# Replacements in a nanobody designed against an HTH luxR-type protein

The target was an HTH luxR-type domain-containing protein from Alcaligenaceae.

Target sequence: MTGTAHDTATTQGPHLTPREVECLRWAAIGKTSAEIGAILGLTERTANFHIKNACTKLDVCNRQAAITHALRAGYLDTLDRVAA

Starting nanobody, numbered sequentially along the chain: EVQLVESGGGLVQAGDSLRLSCTASGRTDSSYSFAWFRQAPGKEREFVSVITSGSAWTDYADSVRGRFSISADSAKNTVYLQMNSLKPEDTAVYYCAVFKPDDEGDPYEAEGQSHWGQGTQVTVSS

Modelled complex:
Amino acid sequence: MTGTAHDTATTQGPHLTPREVECLRWAAIGKTSAEIGAILGLTERTANFHIKNACTKLDVCNRQAAITHALRAGYLDTLDRVAA
Amino acid sequence: EVQLVESGGGLVQAGDSLRLSCTASGRTDSSYSFAWFRQAPGKEREFVSVITSGSAWTDYADSVRGRFSISADSAKNTVYLQMNSLKPEDTAVYYCAVFKPDDEGDPYEAEGQSHWGQGTQVTVSS
């Protein structure tokens, strides 16, 4: 996804794929994995896969920690504006 | 280029165990995930199991959960599928596949995989 790459040039930390960032963005808004799948054209299972990969890369143990870390590190800045 | 070589298939009796191996060669990085799919005669390839890179996170098709176990040895670029309590319905060609972590594809679908091995036959007789 080109939109996040444009705004994430200043992020600190490991690289997250566009799908991982997209899934975390919607999770940060409060969407379930099933809802994320419907939004992105993925299954619930696949949305969970991307979120779990993101957790591993960020060295955190759950979805909420991944969202918090990603927000603080700047991975999700552009989605917050769009979703609001 | 990534190349995948499966081994360990064979003919076994119902109730037996078998361990499949898949060795990757060429360029892979720690973000790839590995999966096993299988194709029985006259059927489509179906998902069996997945393991994410660098992690103990795994998932299984419901039909094999509790009987099959996926694991990895990242130092050897090798993924294993331990198959216990085999049934005649497990008879299939088993394929190793890799999923490249990008914004395309679905790791649970055959169409989402970036590269495939050539397969190894598993036959379970009653």

All structures and binding effects described here were inferred by computation, not observed in experiments.

## 1. W57V

Introducing W57V into the binder left its predicted affinity about unchanged. In CDR2, W57 had rested against target F49 and K52. The smaller valine kept K52, gave up F49 and reached target N53 and T56, while binder V50 moved against F49. These gains may have offset the loss of the large ring. The starting design remained the parent, the best design so far and the basis for the next mutant.

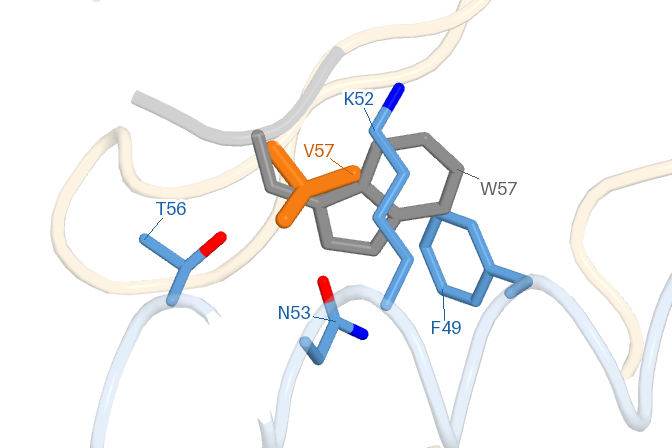
W57V with the old binder laid onto the new pose, showing the old side chain in gray, the new one in orange and target F49, K52, N53 and T56 in blue. In every panel, a dashed line is a polar contact in that particular model; the text goes by what most predictions agree on, which may be fewer bonds.

## 2. S33G, S55K, D59G, D103E

The S33G, S55K, D59G, D103E mutant was predicted to bind less tightly than the parent. It had no reliable pose, so only the old contacts could be examined. Binder S33 (CDR1), S55 (CDR2) and D103 (CDR3) had merely grazed target F49, T56 and R19, respectively. D59 in CDR2 had formed a salt bridge with target R45, which glycine cannot make. That loss was a plausible cause, though it was not tested separately here.

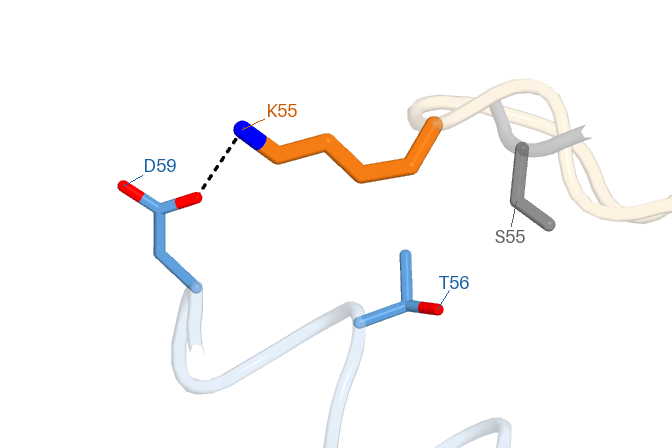
Binder replacement S55K beside the target's T56 and D59.

## 3. F99E, D103V, P107I, Y108R

Predicted binding under F99E, D103V, P107I and Y108R, all in CDR3, was impaired. No dependable pose emerged. In the parent, F99, P107 and Y108 had all lain against target F49, with Y108 also covering target R45 and T46. Exchanging two aromatic rings for charged groups probably suited this patch poorly, and an arginine at 108 could have repelled R45.

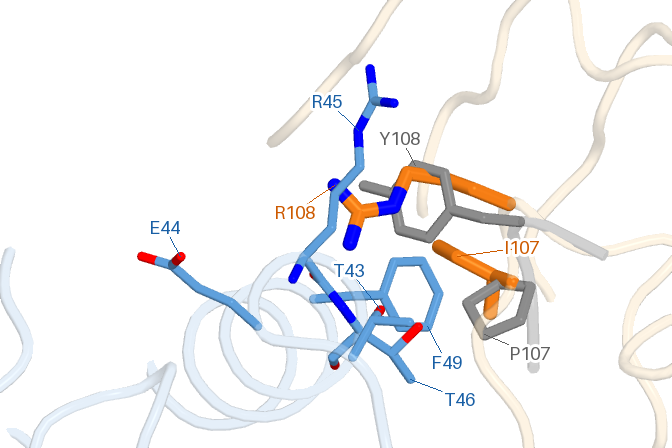
Y108R and P107I laid onto the parent's pose, with target T43, E44, R45, T46 and F49.

## 4. S55T, P101L, D102E, E111R

For the S55T, P101L, D102E, E111R mutant, the modelled interface bound better. Binder S55 had only brushed target T56, whereas threonine packed against target N53 and T56 and hydrogen-bonded to N53. In CDR3, P101 and D102 had scarcely reached target T17. Now L101 laid its nonpolar side chain on target F49, and the longer E102 packed against and hydrogen-bonded to target H15. Position 111 had no lasting contact before or after.

Elsewhere, binder E104 gained target R19, while binder W57, F99 and P107 lost target K52, F49 and T46, respectively. No single replacement could be credited, and all four were carried into the new parent.

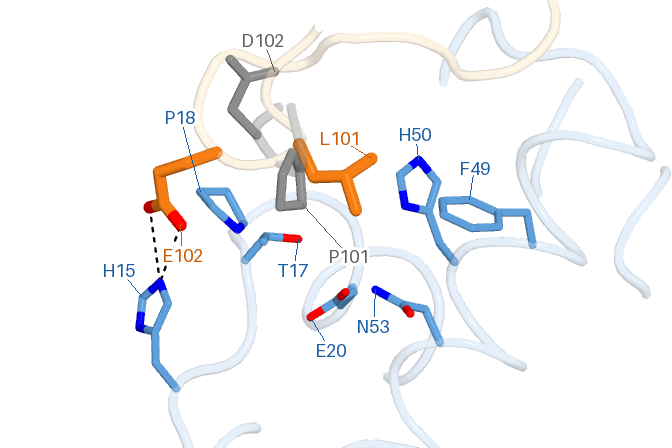
D102E and P101L near target H15, T17, P18, E20, F49, H50 and N53.

## 5. W57V

Introduced into this parent, W57V was an improvement for predicted binding. The tryptophan had been resting on target F49 alone, whereas valine fitted against target F49, K52, N53 and T56. The same replacement had been neutral in mutant 1, so its value depended on the rest of the binder. Here the tryptophan had already lost K52, and valine may have had more to restore. This mutant became the parent.

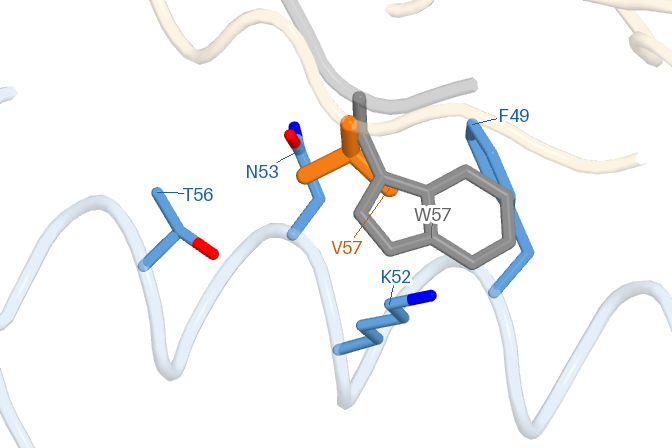
W57V against target F49, K52, N53 and T56.

## 6. V57L, D59L, P107D, Y108R

Introducing V57L, D59L, P107D and Y108R sharply decreased predicted affinity. The mutant could not be placed with confidence. Leucine at 59 removed the charge that had paired with target R45, and leucine at 57 added bulk where valine had fitted. D107 and R108 put charges where proline and tyrosine had covered target F49. Any of these could have contributed.

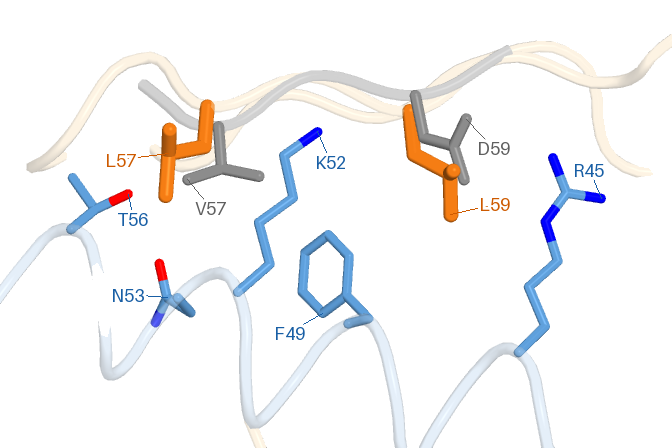
V57L and D59L laid onto the parent's pose, with target R45, F49, K52, N53 and T56.

## 7. T55D, D59G

The T55D, D59G mutant was expected to bind far less tightly than the parent. Its pose was unresolved. Binder T55 had hydrogen-bonded to target N53 and packed against target N53, T56 and K57. Aspartate might look attractive near a lysine, but it lacks threonine's methyl group and hydroxyl donor. Because the salt bridge to target R45 was also removed, the effect of T55D itself remained unknown.

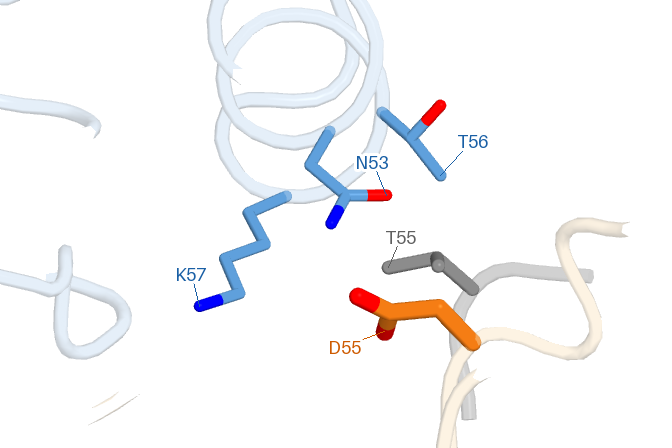
T55D near target N53, T56 and K57.

## 8. V57W, T58S, D59Y, D106M

Computed binding under V57W, T58S, D59Y and D106M was severely impaired. No trustworthy pose was found. V57W undid the favorable replacement of mutant 5, while T58S altered a residue that had only skimmed target K52. The other replacements each removed a carboxylate: binder D59 had paired with target R45, and D106 in CDR3 had hydrogen-bonded to target T46. Tyrosine and methionine were probably poor substitutes for these short, charged partners.

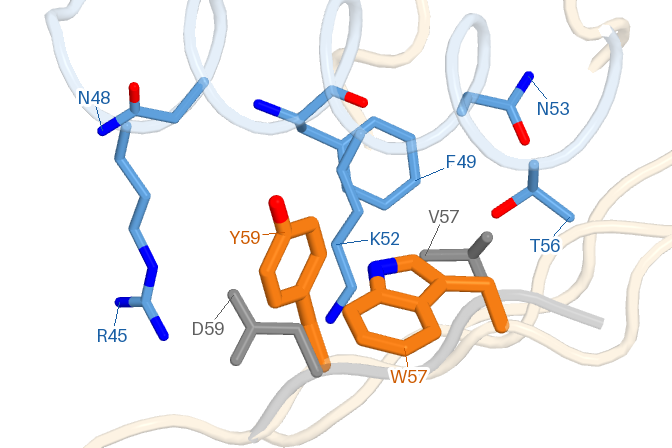
V57W and D59Y laid onto the parent's pose, with target R45, N48, F49, K52, N53 and T56.

## 9. D59G

For the D59G mutant, the predicted interface bound far worse. Glycine made no steady contact, so the salt bridge to target R45 was gone, and the backbone hydrogen bond from binder framework residue Y60 to R45 went with it. Binder R65 no longer sat near the like-charged R45, and binder E102 picked up target T17, but these changes did not compensate.

This single replacement suggested that D59 held R45 in place against the binder. Its loss could also have accounted for much of the decline in mutants 2, 6, 7 and 8.

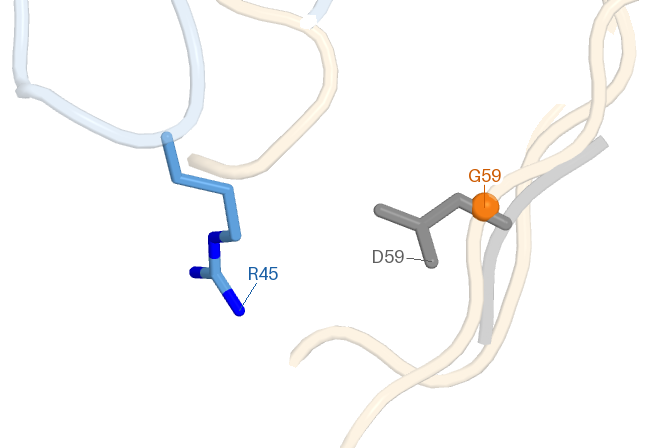
D59G beside target R45.

## 10. V57R, D106F, P107R, Y108S

Together, V57R, D106F, P107R and Y108S were a major setback for predicted binding. The mutant lacked a credible pose even though binder D59 was intact. Arginines at 57 and 107 brought positive charge toward a surface already bearing target R45, K52 and K57. Phenylalanine at 106 could not hydrogen-bond to target T46, and serine at 108 was probably too small to replace tyrosine's packing. Their separate effects could not be distinguished.

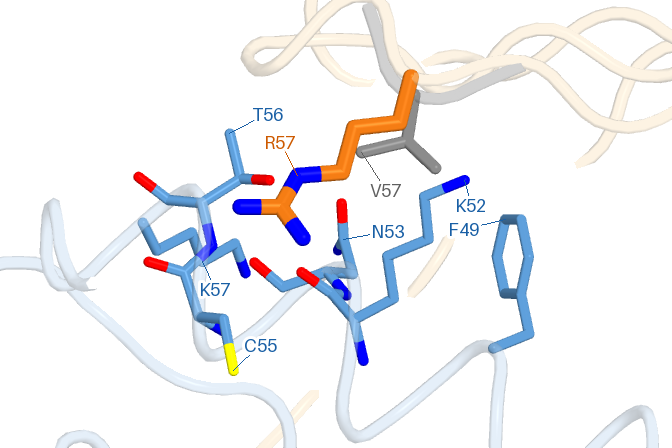
V57R laid onto the parent's pose, with target F49, K52, N53, C55, T56 and K57.

## 11. E102D, Y108F, E109D, Q113Y

Introducing E102D, Y108F, E109D and Q113Y into CDR3 decreased predicted affinity. The shorter D102 lost the hydrogen bond and packing with target H15, and D109 lost a marginal contact with target T43. F108 retained tyrosine's contacts, while position 113 stayed out of contact.

Binder F47 gained target R45, and binder T52 shifted from target F49 to hydrogen-bond with target N53. Binder T55 and V57 lost packing on target N53 and T56, respectively. Losing H15 was a reasonable explanation, but this rearrangement could also have mattered.

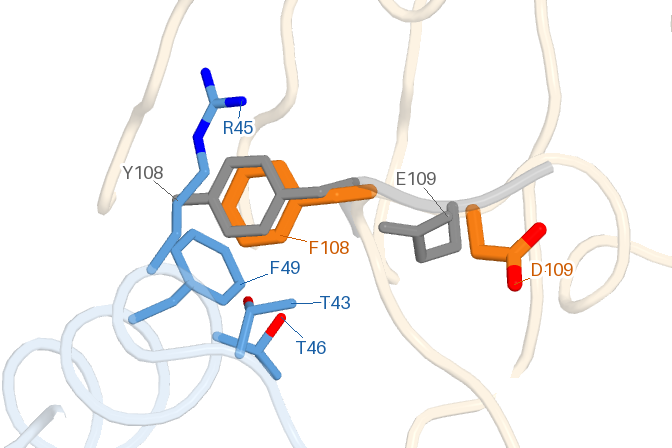
Y108F and E109D near target T43, R45, T46 and F49.

## 12. V57Q, E102V

The V57Q, E102V mutant was modelled as binding less tightly than the parent. Q57 formed hydrogen bonds involving the target backbone at F49 and N53, but lost target T56. V102, short and nonpolar, gave up target H15 and only brushed target T17. New hydrogen bonds thus did not guarantee a better design. As in mutant 11, the decline accompanied the loss of both H15 and valine's contact with T56.

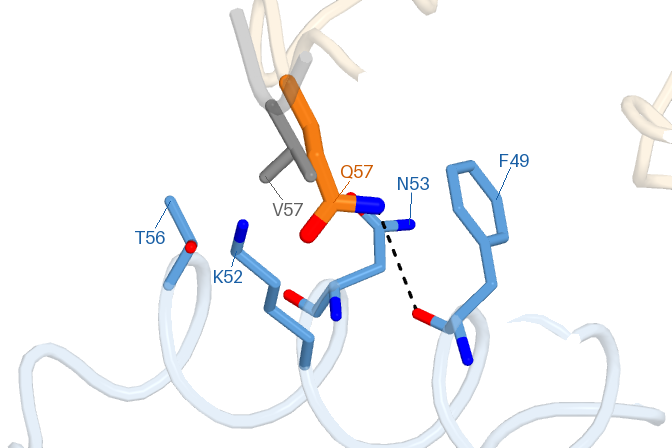
V57Q against target F49, K52, N53 and T56.

## 13. T52A, Y108F

Predicted binding under T52A and Y108F was essentially preserved. In CDR2, alanine packed on target F49 as threonine had, and F108 still covered target R45, T46 and F49. Binder F47 gained R45 and binder E102 gained target T17, without evident benefit. Neither lost hydroxyl group appeared essential. The parent was retained.

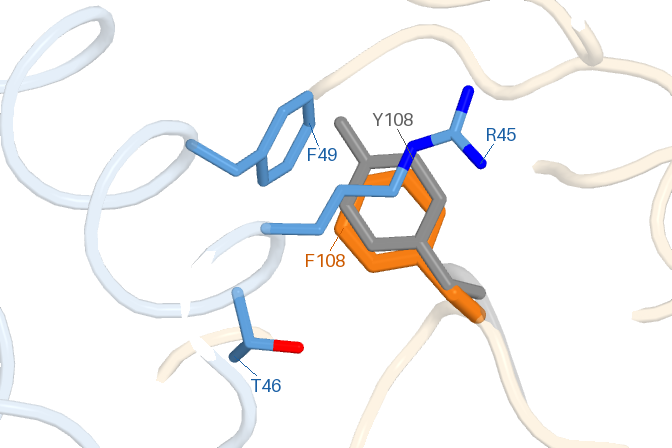
Y108F against target R45, T46 and F49.

## 14. T52A, A110R

For the T52A, A110R mutant, the computed interface bound better. A52 kept threonine's contact with target F49, and position 110 in CDR3 made no steady contact as either alanine or arginine. The contacts therefore did not explain the gain. Although T52A had been part of a neutral pair in mutant 13, neither replacement was tested alone. Both were carried into the new parent.

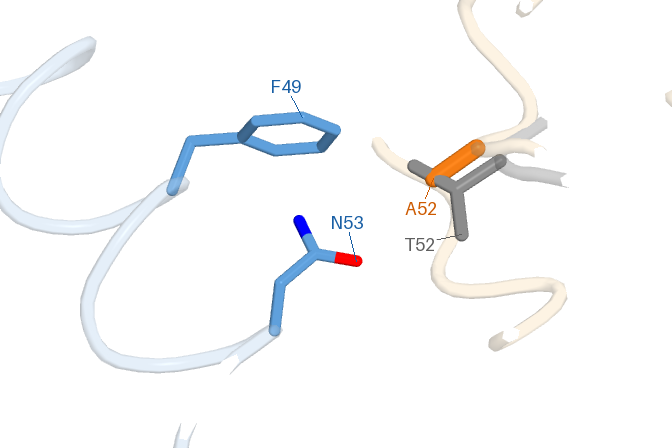
T52A near target F49 and N53.

## 15. T55P, G105R, D106N, Y108I

Introduced together, T55P, G105R, D106N and Y108I were a large setback for expected binding. No convincing pose resulted. Proline removed the hydroxyl group that binder T55 could offer target N53. In CDR3, N106 neutralized the partner of target T46, and I108 removed the ring lying across target R45, T46 and F49. G105 had made no steady contact, but replacing a glycine can restrict a loop's shape.

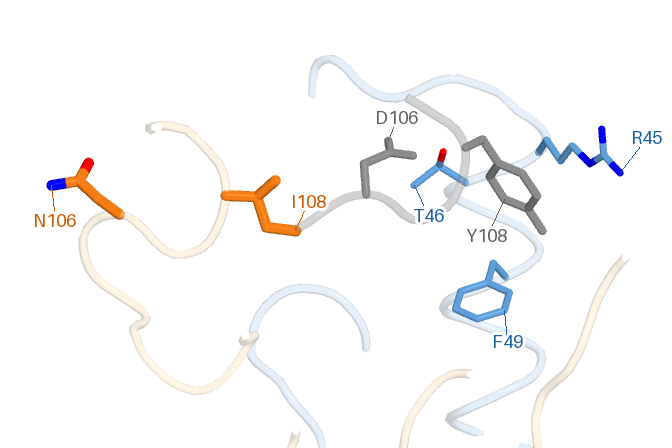
Y108I and D106N laid onto the parent's pose, with target R45, T46 and F49.

## 16. K100N, Y108F

Introducing K100N and Y108F left predicted affinity much the same. Position 100 in CDR3 had no persistent contact with either side chain. F108 again preserved the packing on target R45, T46 and F49, and binder F47 again gained R45. This supported the inference that the ring at 108 mattered more than its hydroxyl group. The parent was retained.

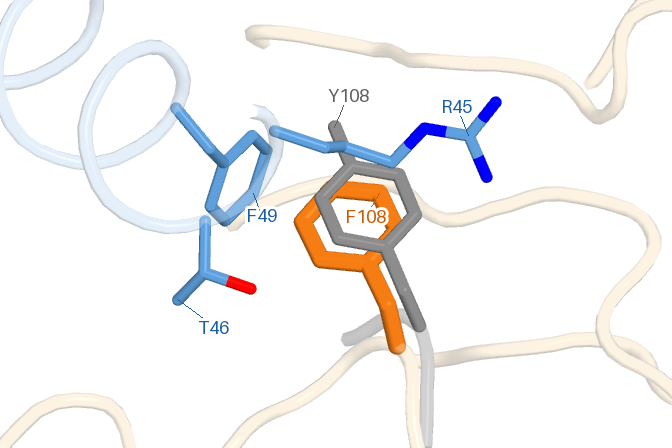
Y108F beside target R45, T46 and F49.

## The resulting design

Mutant 14 was the best overall, carrying T52A, S55T, W57V, P101L, D102E, A110R and E111R. It was predicted to bind far better than the starting nanobody, with moderate confidence in its interface.

Final sequence: EVQLVESGGGLVQAGDSLRLSCTASGRTDSSYSFAWFRQAPGKEREFVSVIASGTAVTDYADSVRGRFSISADSAKNTVYLQMNSLKPEDTAVYYCAVFKLEDEGDPYERRGQSHWGQGTQVTVSS

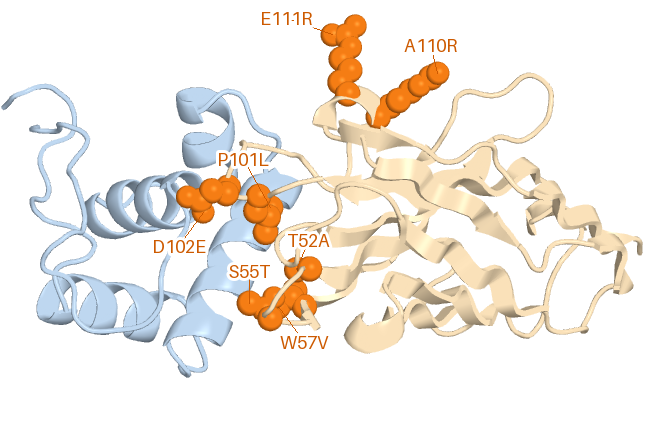
The whole final complex, with the target in pale blue, the binder in pale orange and side chains that differ from the start as orange spheres.

## What the predictions favor

The clearest preference was for aspartate at binder position 59, paired with target R45 and accompanied by a backbone hydrogen bond from binder Y60. The predictions also favored nonpolar cover for target F49, supplied by binder V50, A52, V57, L101, P107 and Y108. At 108, either tyrosine or phenylalanine appeared suitable. At 57, compact valine matched or outperformed tryptophan, depending on the parent.

Around this core, the favored design placed binder T55 against target N53, T56 and K57, and hydrogen-bonded binder D106 to target T46. The long acidic side chains of binder E102 and E104 reached target H15 and formed a salt bridge with target R19, respectively. These preferences were less certain, since none was tested alone.

Above all, the predictions argued against removing D59. More tentatively, they disfavored charged side chains over target F49, a nonaromatic residue at binder position 108, a shorter side chain at 102 and loss of the carboxylate at 106.